# Side-chain requirements of a minibinder against 5-formyltetrahydrofolate cyclo-ligase

The surface covered by the binder, a helical protein of 68 residues, lay on 5-formyltetrahydrofolate cyclo-ligase from Flavobacteriales. It consisted of loops, strand residues and short stretches of helix, and combined aliphatic side chains with acidic and other polar groups. Binding was never measured, and every structure and outcome described here was computed.

Target sequence: MDKFTARKKYQTLRSKLSKNKILDLSIKIANNCLDLNIWSNENYHIYLSIDKKNEVDTKPIINILDGRQKNIIISKSDFKTYSLKNYLLNEDVILKENKYGIPEPINGIQINSDIIDVVFVPLLAYDSKGNRVGYGKGFYDRFLENLGSKTIKIGLSFFPPELLITNIDEKDIKLDYCVSPEKIFNFL

Starting binder sequence: MKSRRKKQLLKFFISLDPEQLISMLKKMTKEQLKKLEKLFKENKDDLGLSDETYYMFIAFLEIFLEKK

Computed backbone of the complex, before any changes:
Amino acid sequence: MDKFTARKKYQTLRSKLSKNKILDLSIKIANNCLDLNIWSNENYHIYLSIDKKNEVDTKPIINILDGRQKNIIISKSDFKTYSLKNYLLNEDVILKENKYGIPEPINGIQINSDIIDVVFVPLLAYDSKGNRVGYGKGFYDRFLENLGSKTIKIGLSFFPPELLITNIDEKDIKLDYCVSPEKIFNFL
Amino acid sequence: MKSRRKKQLLKFFISLDPEQLISMLKKMTKEQLKKLEKLFKENKDDLGLSDETYYMFIAFLEIFLEKK
């Protein structure tokens, strides 16, 4: 299946999920994250889910990170450059939706990508080799290129992987894991 | 801010290597640096730092505060 067909398929599958189903599946995903071998790390990057795009709700994972006293890093999108600016999430950070409905920090301490140990990566689809398909703007492709080689990259998905997604750029950074409601997929 | 959260923020900065620390302090606003310095001073006895290490952090913060 090529990446354009995969993008359309999984956008359609997501659109069929109710808000209650998204929450139920997102809690299962968060519980499965407890079984990852990541919890000795300190610095975690996580996206803030977009309600109108029916993303995995990352609030349960953020609650786990906070309860384990981990450093939580979030991002603001720069739509001029299709890049992410990273911010430390603490009690003083104010979140506001931008014109695309994306929650973003409007203040906070800026974080360099080289200190990030673990990244939770948004995606529409992924395959058995850890290739991923996003929204087609390359935000996470550019972001992942700037990470340290040892940074752990974890996809979050409601759905199992495709066997193979074709027409993927070989230069694109692969996932190490993807967590679904049913299981953890390991691509290492 | 809760005492646990304040300690966690300070612990984050303490864990940075010198190049990471300098890079972050350079990007912070004057108000952010003042708040961070206040938190370090208020929590000095709770950080588990030697005096040498503590005063090193204060000196870095004040250098960047003067540049703003």
């Amino acid at each position: 299946m090529d990446k354009f067909t995969a993008r359309k398929k999984y956008q359609t599958l997501r659109s069929k999920l109710s808000k209650n189903k998204i929450l139920d599946l997102s809690i299962k995903i968060a519980n499965n994250c407890l079984d990852l071998n990541i919890w000795s790390n300190e610095n975690y990057h996580i996206y803030l889910s977009i309600d109108k795009k029916n993303e995995v709700d990352t609030k349960p994972i953020i609650n786990i990170l906070d309860g384990r006293q981990k450093n939580i890093i979030i991002s603001k999108s720069d739509f001029k450059t299709y890049s992410l600016k990273n911010y430390l999430l603490n009690e003083d950070v104010i979140l506001k939706e931008n014109k695309y409905g994306i929650p973003e920090p409007i203040n906070g301490i800026q974080i360099n990508s080289d200190i990030i140990d673990v990244v939770f990566v948004p995606l529409l689809a992924y395959d058995s080799k850890g290739n991923r398909v996003g929204y087609g703007k390359g935000f996470y492709d550019r972001f992942l290129e700037n990470l340290g080689s040892k940074t752990i990259k974890i996809g979050l998905s409601f759905f199992p992987p495709e066997l193979l997604i074709t027409n993927i750029d070989e230069k694109d950074i692969k996932l190490d894991y993807c967590v679904s409601p049913e299981k953890i997929f390991n691509f290492l | 801010m809760k005492s646990r959260r304040k300690k966690q923020l300070l612990k984050f900065f303490i864990s940075l290597d010198p190049e990471q620390l300098i890079s972050m302090l350079k990007k912070m606003t004057k108000e952010q640096l003042k708040k961070l310095e206040k938190l370090f001073k208020e929590n000095k006895d709770d950080l588990g730092l030697s005096d040498e290490t503590y005063y090193m952090f204060i000196a870095f913060l004040e250098i960047f505060l003067e540049k703003k």

In the starting model, the binder's first helix ran from target D66 and E91 to target L88, I111 and I115, while its second and third helices reached the target loop spanning G108 to N112. All mutations were in the binder, and each variant was compared with the parent sequence, the best design up to that point.

## R5D

Computationally, the binder carrying R5D compared unfavorably with the parent sequence. R5, in the first helix, had formed a salt bridge with target D66 and rested against target E91, whereas the variant could not be placed reliably. Reversing the charge between these acids may have been more than the starting interface could absorb.

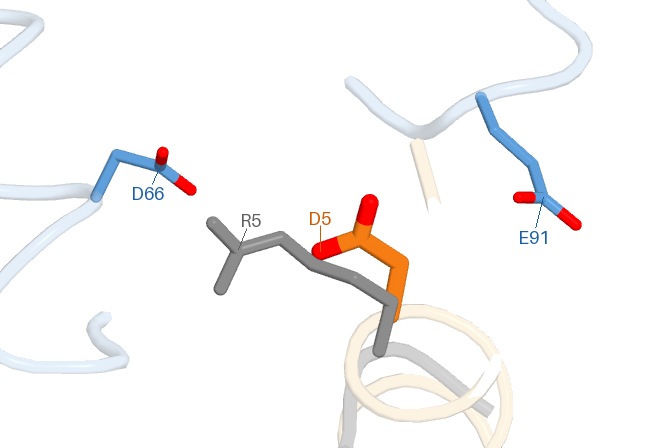
Binder mutation R5D beside target D66 and E91, with the old side chain in gray, the new one in orange and target residues in blue. These views use one predicted model apiece and draw its polar contacts as dashes; a bond that most other predictions lack is treated as absent in the text.

## R5D + L21I + S23D

With R5D + L21I + S23D in place, the binder was predicted to bind less well. In the second helix, L21 had made no stable contact, while S23 had hydrogen-bonded to target N112. The binding mode was again uncertain, so the added mutations did not rescue R5D.

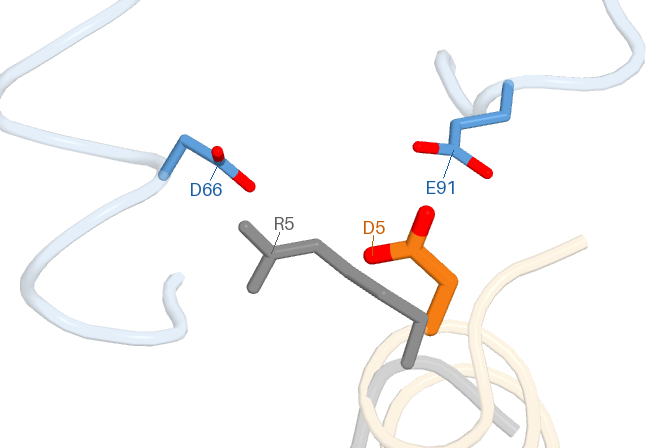
R5D with target D66 and E91.

## F12M + M24K + K27R

The F12M + M24K + K27R variant was expected to engage the target worse than the parent sequence. F12 had nestled among target N71, L88, I111 and I115, M24 had lain against I111, and K27 had hydrogen-bonded to N112. No dependable pose emerged. Removing the ring and bringing a charge toward the hydrophobic patch were both possible causes.

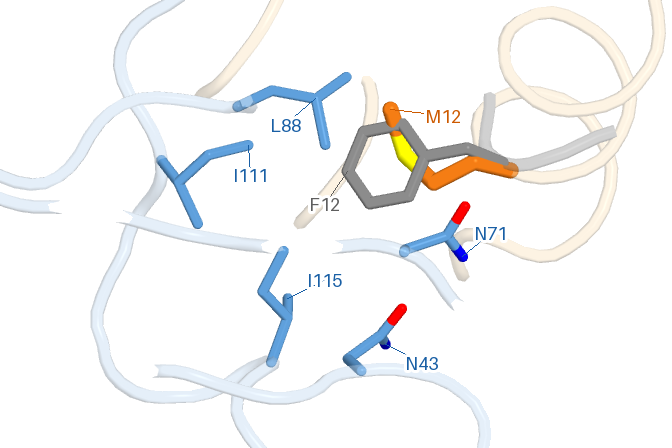
F12M, overlaid on the parent pose, among target N43, N71, L88, I111 and I115.

## Q8Y + Q20L

On introducing Q8Y + Q20L, predicted recognition of the target deteriorated. Q8, in the first helix, had hydrogen-bonded to the backbone of target Q69 and K70, and Q20, in the second, had leaned on target I115. The variant's placement was unresolved. Tyrosine may have been too bulky beside that backbone, although Q20L could equally have contributed.

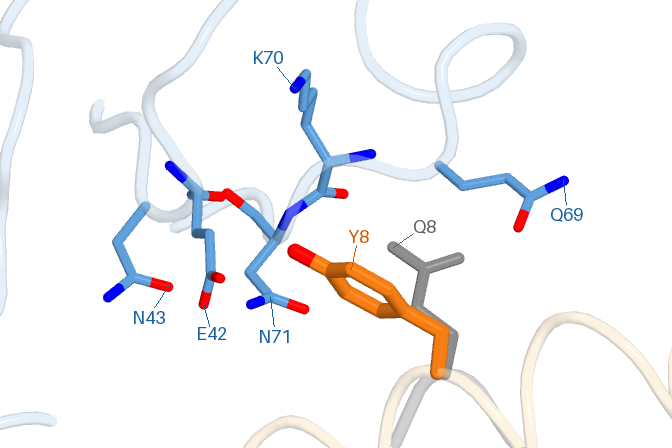
Q8Y, overlaid on the parent pose, near target Q69, K70 and N71.

## M24T

Computationally, the binder carrying M24T compared favorably with the parent sequence. Methionine had packed against target I111, whereas threonine only grazed I109, Q110, I111 and I115. Binder K27 gained contact with target Q110, suggesting that the shorter side chain let the second helix settle better against the loop. M24T was carried forward.

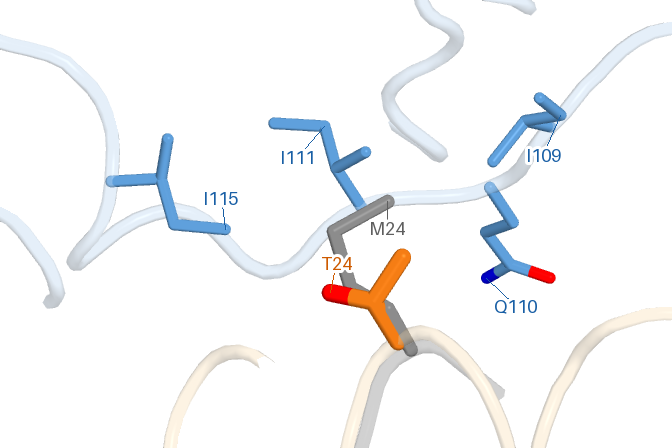
M24T facing target I109, Q110, I111 and I115.

## K27T

With K27T in place, the binder was predicted to bind about equally well. Lysine had lain along target Q110 and hydrogen-bonded to N112, while threonine bonded to the Q110 backbone instead. One polar attachment apparently substituted for another, and the parent sequence was retained.

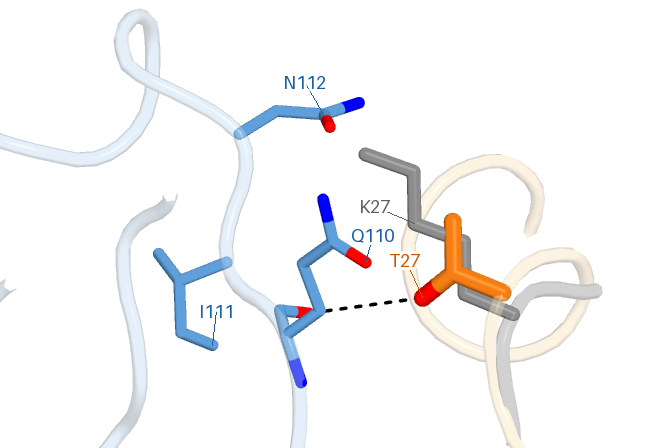
K27T beside target Q110, I111 and N112.

## K11R + K27W

The K11R + K27W variant was expected to engage the target better than the parent sequence. Position 11, in the first helix, had no persistent contact as either residue. W27 gave up the hydrogen bond to target N112 but spread across Q110, I111 and N112. Its broad indole ring was the likelier source of the gain, though it was not tested alone. Both mutations were kept.

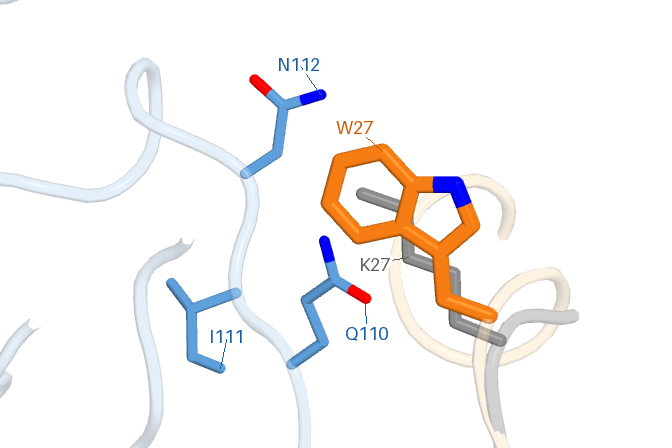
K27W against target Q110, I111 and N112.

## Q8L + L9Y + W27V

On introducing Q8L + L9Y + W27V, predicted recognition deteriorated sharply. L8 still touched target Q69 but could not form the glutamine's hydrogen bonds, and V27 merely brushed Q110. Y9 pressed on target L88 and I109, which leucine had only skimmed. Binder Q32 gained contact with I109 as F13 lost it, so the tyrosine may have displaced its neighbor. The new packing seemingly did not repay these losses.

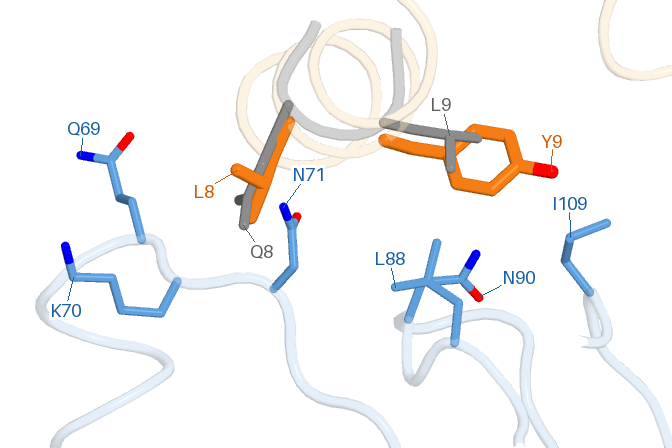
Q8L and L9Y with target Q69, K70, N71, L88, N90 and I109.

## F13A + S23T

Computationally, the binder carrying F13A + S23T compared very unfavorably with the parent sequence. F13, in the first helix, had covered target I109, whereas S23 by then scarcely reached N112. The variant had no well-defined pose. Loss of the phenyl ring was the more probable cause, since alanine offers little nonpolar surface.

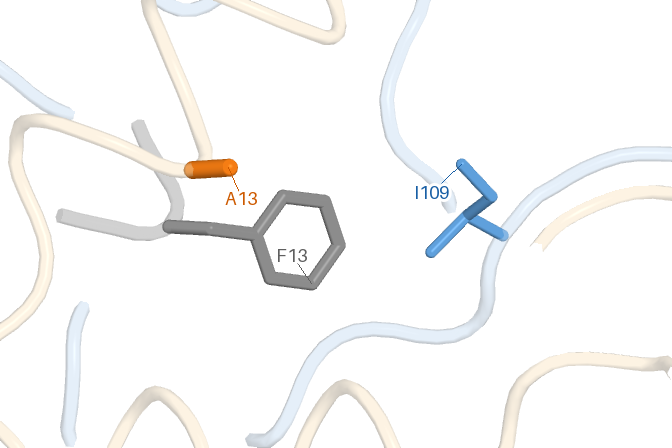
F13A near target I109.

## S23D

With S23D in place, the binder was predicted to bind much as before. Aspartate, like serine, made only glancing contact with target N112, as would suit a peripheral position. A salt bridge between binder K35 and target D92, seen in the starting model, reappeared without evident benefit. The mutation was not adopted.

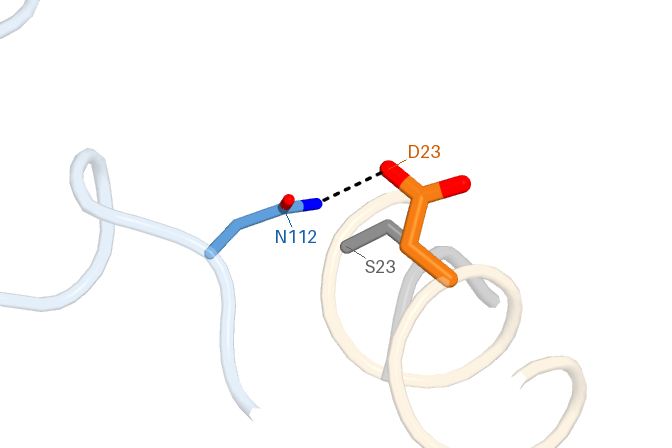
S23D beside target N112.

## R4E + F13Y + L16R

The R4E + F13Y + L16R variant was expected to engage the target far worse than the parent sequence. R4 had rested on target Q69, F13 on I109, and the loop residue L16 on I115. No reliable complex was obtained. A hydroxyl and a charge beside the isoleucines may have been costly to bury, and E4 may have been repelled by target D66.

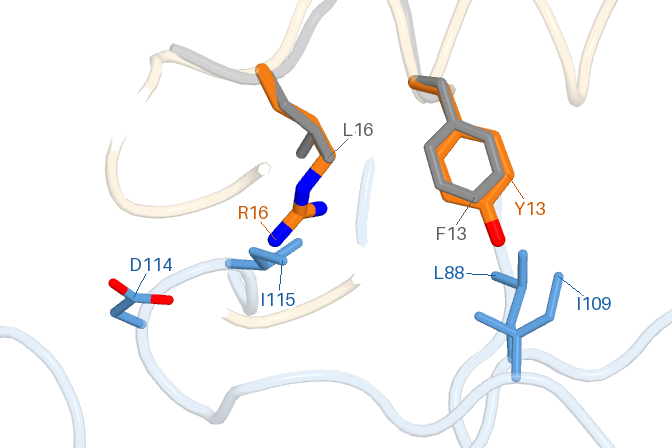
F13Y and L16R, overlaid on the parent pose, with target L88, I109, D114 and I115.

## R5A + Q8L + F12H

On introducing R5A + Q8L + F12H, predicted recognition fell steeply. The mutations removed the groups that had bonded to target D66 and the Q69 and K70 backbone, and put a smaller, polar ring at the position facing L88, I111 and I115. The binder's position became uncertain, and the damage could not be assigned to any single change.

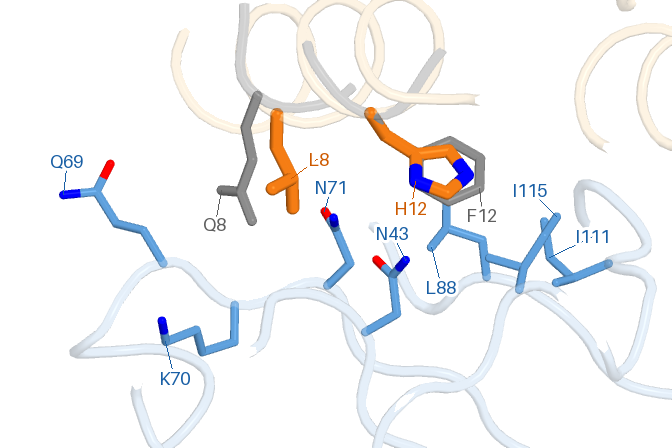
F12H and Q8L, overlaid on the parent pose, with target Q69, K70, N71, L88, I111 and I115.

## R5D in the K11R + M24T + K27W background

Computationally, the binder carrying R5D was now comparable to the parent sequence, which was retained. The salt bridge to target D66 disappeared, and D5 sat near the like charge of E91. The contrast with the starting background suggested that improved packing around the second helix had made this bridge dispensable.

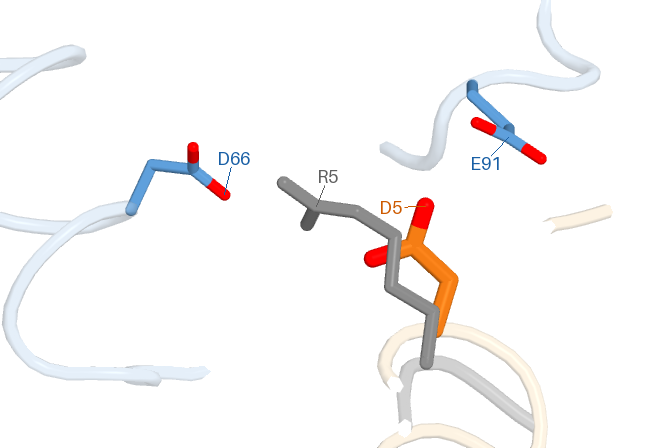
R5D near target D66 and E91.

## L9I + F13L + Q20H

With L9I + F13L + Q20H in place, the binder was predicted to bind much less well. L9 had lightly touched target L88, N90 and I109, F13 had covered I109, and Q20 had rested on I115. The variant did not settle into a credible pose. Leucine, although hydrophobic, may have been too small to replace the phenyl ring, but the other mutations could also have been responsible.

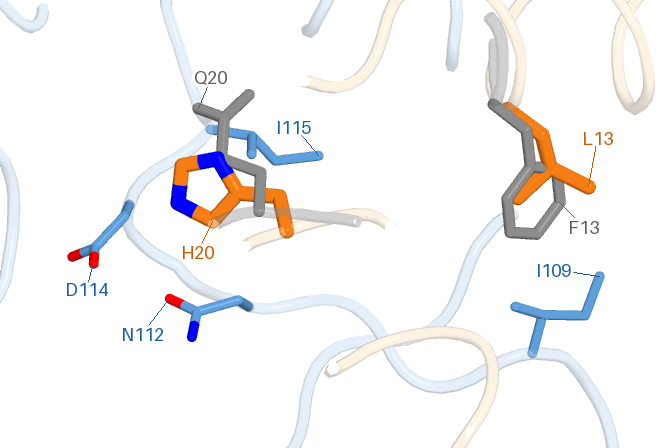
Q20H and F13L with target I109, N112, D114 and I115.

## K2S + R5D + Q8K

The K2S + R5D + Q8K variant was expected to engage the target better than the parent sequence. K2, in the N-terminal loop, had by then only grazed target E91, whereas S2 hydrogen-bonded to it through both backbone and side chain. D5 gave up the salt bridge to target D66 but bonded to the E91 backbone despite the neighboring like charge. K8 kept the packing on target Q69 and the bond to the K70 backbone, losing that to Q69.

Binder R4 also gained a bond to the target D66 backbone, and K35 paired with D92. Because R5D alone had been neutral, the gain presumably depended on S2, K8 or the combination. All three mutations were carried forward.

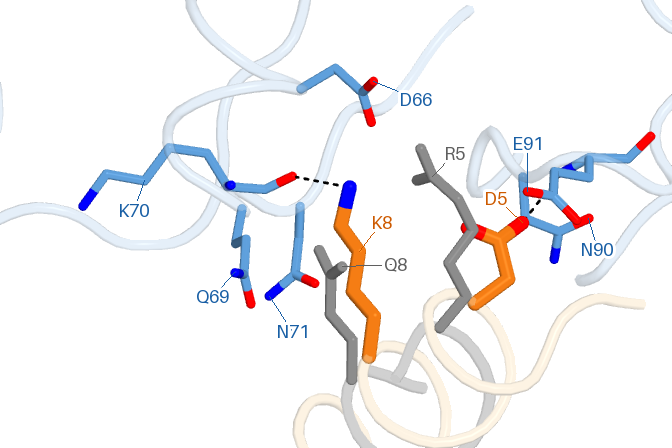
Q8K and R5D with target D66, Q69, K70, N71, N90 and E91.

## L10A + E19A

On introducing L10A + E19A, predicted recognition was essentially unaltered. Neither position, in the first and second helices respectively, had lasting contact with the target before or after mutation, which probably explained the tolerance. Elsewhere, binder M1 met target N90, K8 packed against K70, and the salt bridge from K35 to D92 was lost. The parent sequence was retained.

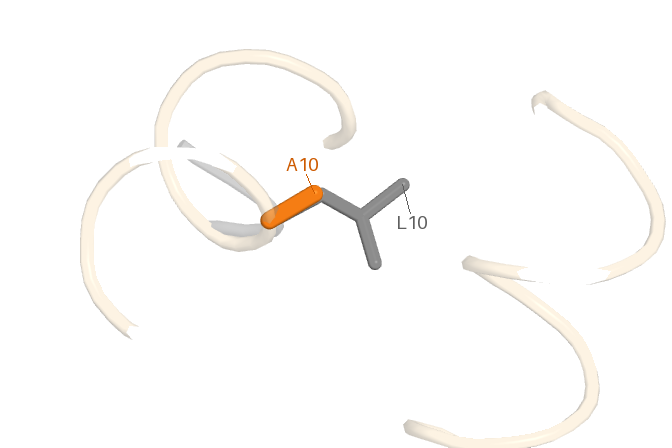
L10A, with no target residue close enough to be drawn.

## The final design and the preferences of the target

The best design carried K2S + R5D + Q8K + K11R + M24T + K27W. It was predicted to bind far better than the starting binder, and its interface was modelled with confidence.

Final binder sequence: MSSRDKKKLLRFFISLDPEQLISTLKWMTKEQLKKLEKLFKENKDDLGLSDETYYMFIAFLEIFLEKK

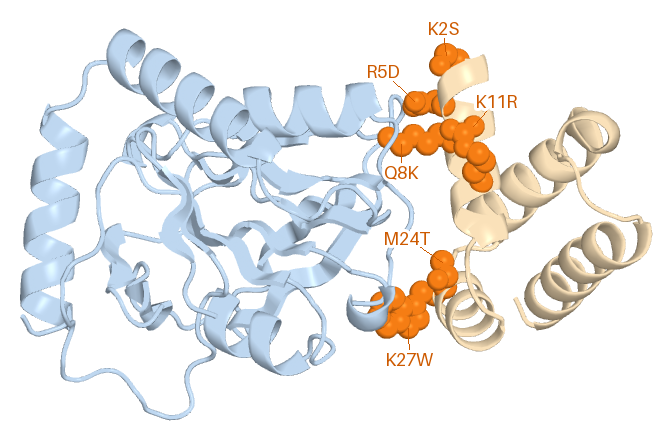
The final complex, with the target in pale blue, the binder in pale orange and side chains that differ from the start as orange spheres.

The predictions favored a hydrophobic center, with binder F12 against target L88, I111 and I115, binder L9, F13 and M28 on I109, and L16 and Q20 on I115. Every variant that replaced either phenylalanine fared worse, although each carried other mutations. In the second helix, a small threonine at position 24 was preferred to methionine, and a broad aromatic ring at position 27 appeared to suit target Q110 to N112.

At the polar edge, the models favored binder S2 and D5 bonding to target E91, R4 pairing with D66, and a flexible hydrogen-bond donor at position 8 reaching the K70 backbone. Binder positions 10, 19 and 23 tolerated the substitutions kept apart from the main contacts. The predictions argued against shrinking the phenylalanines, placing charges against the target's isoleucines, using leucine or tyrosine at position 8, and reversing the charge at position 5 before the rest of the interface could support it.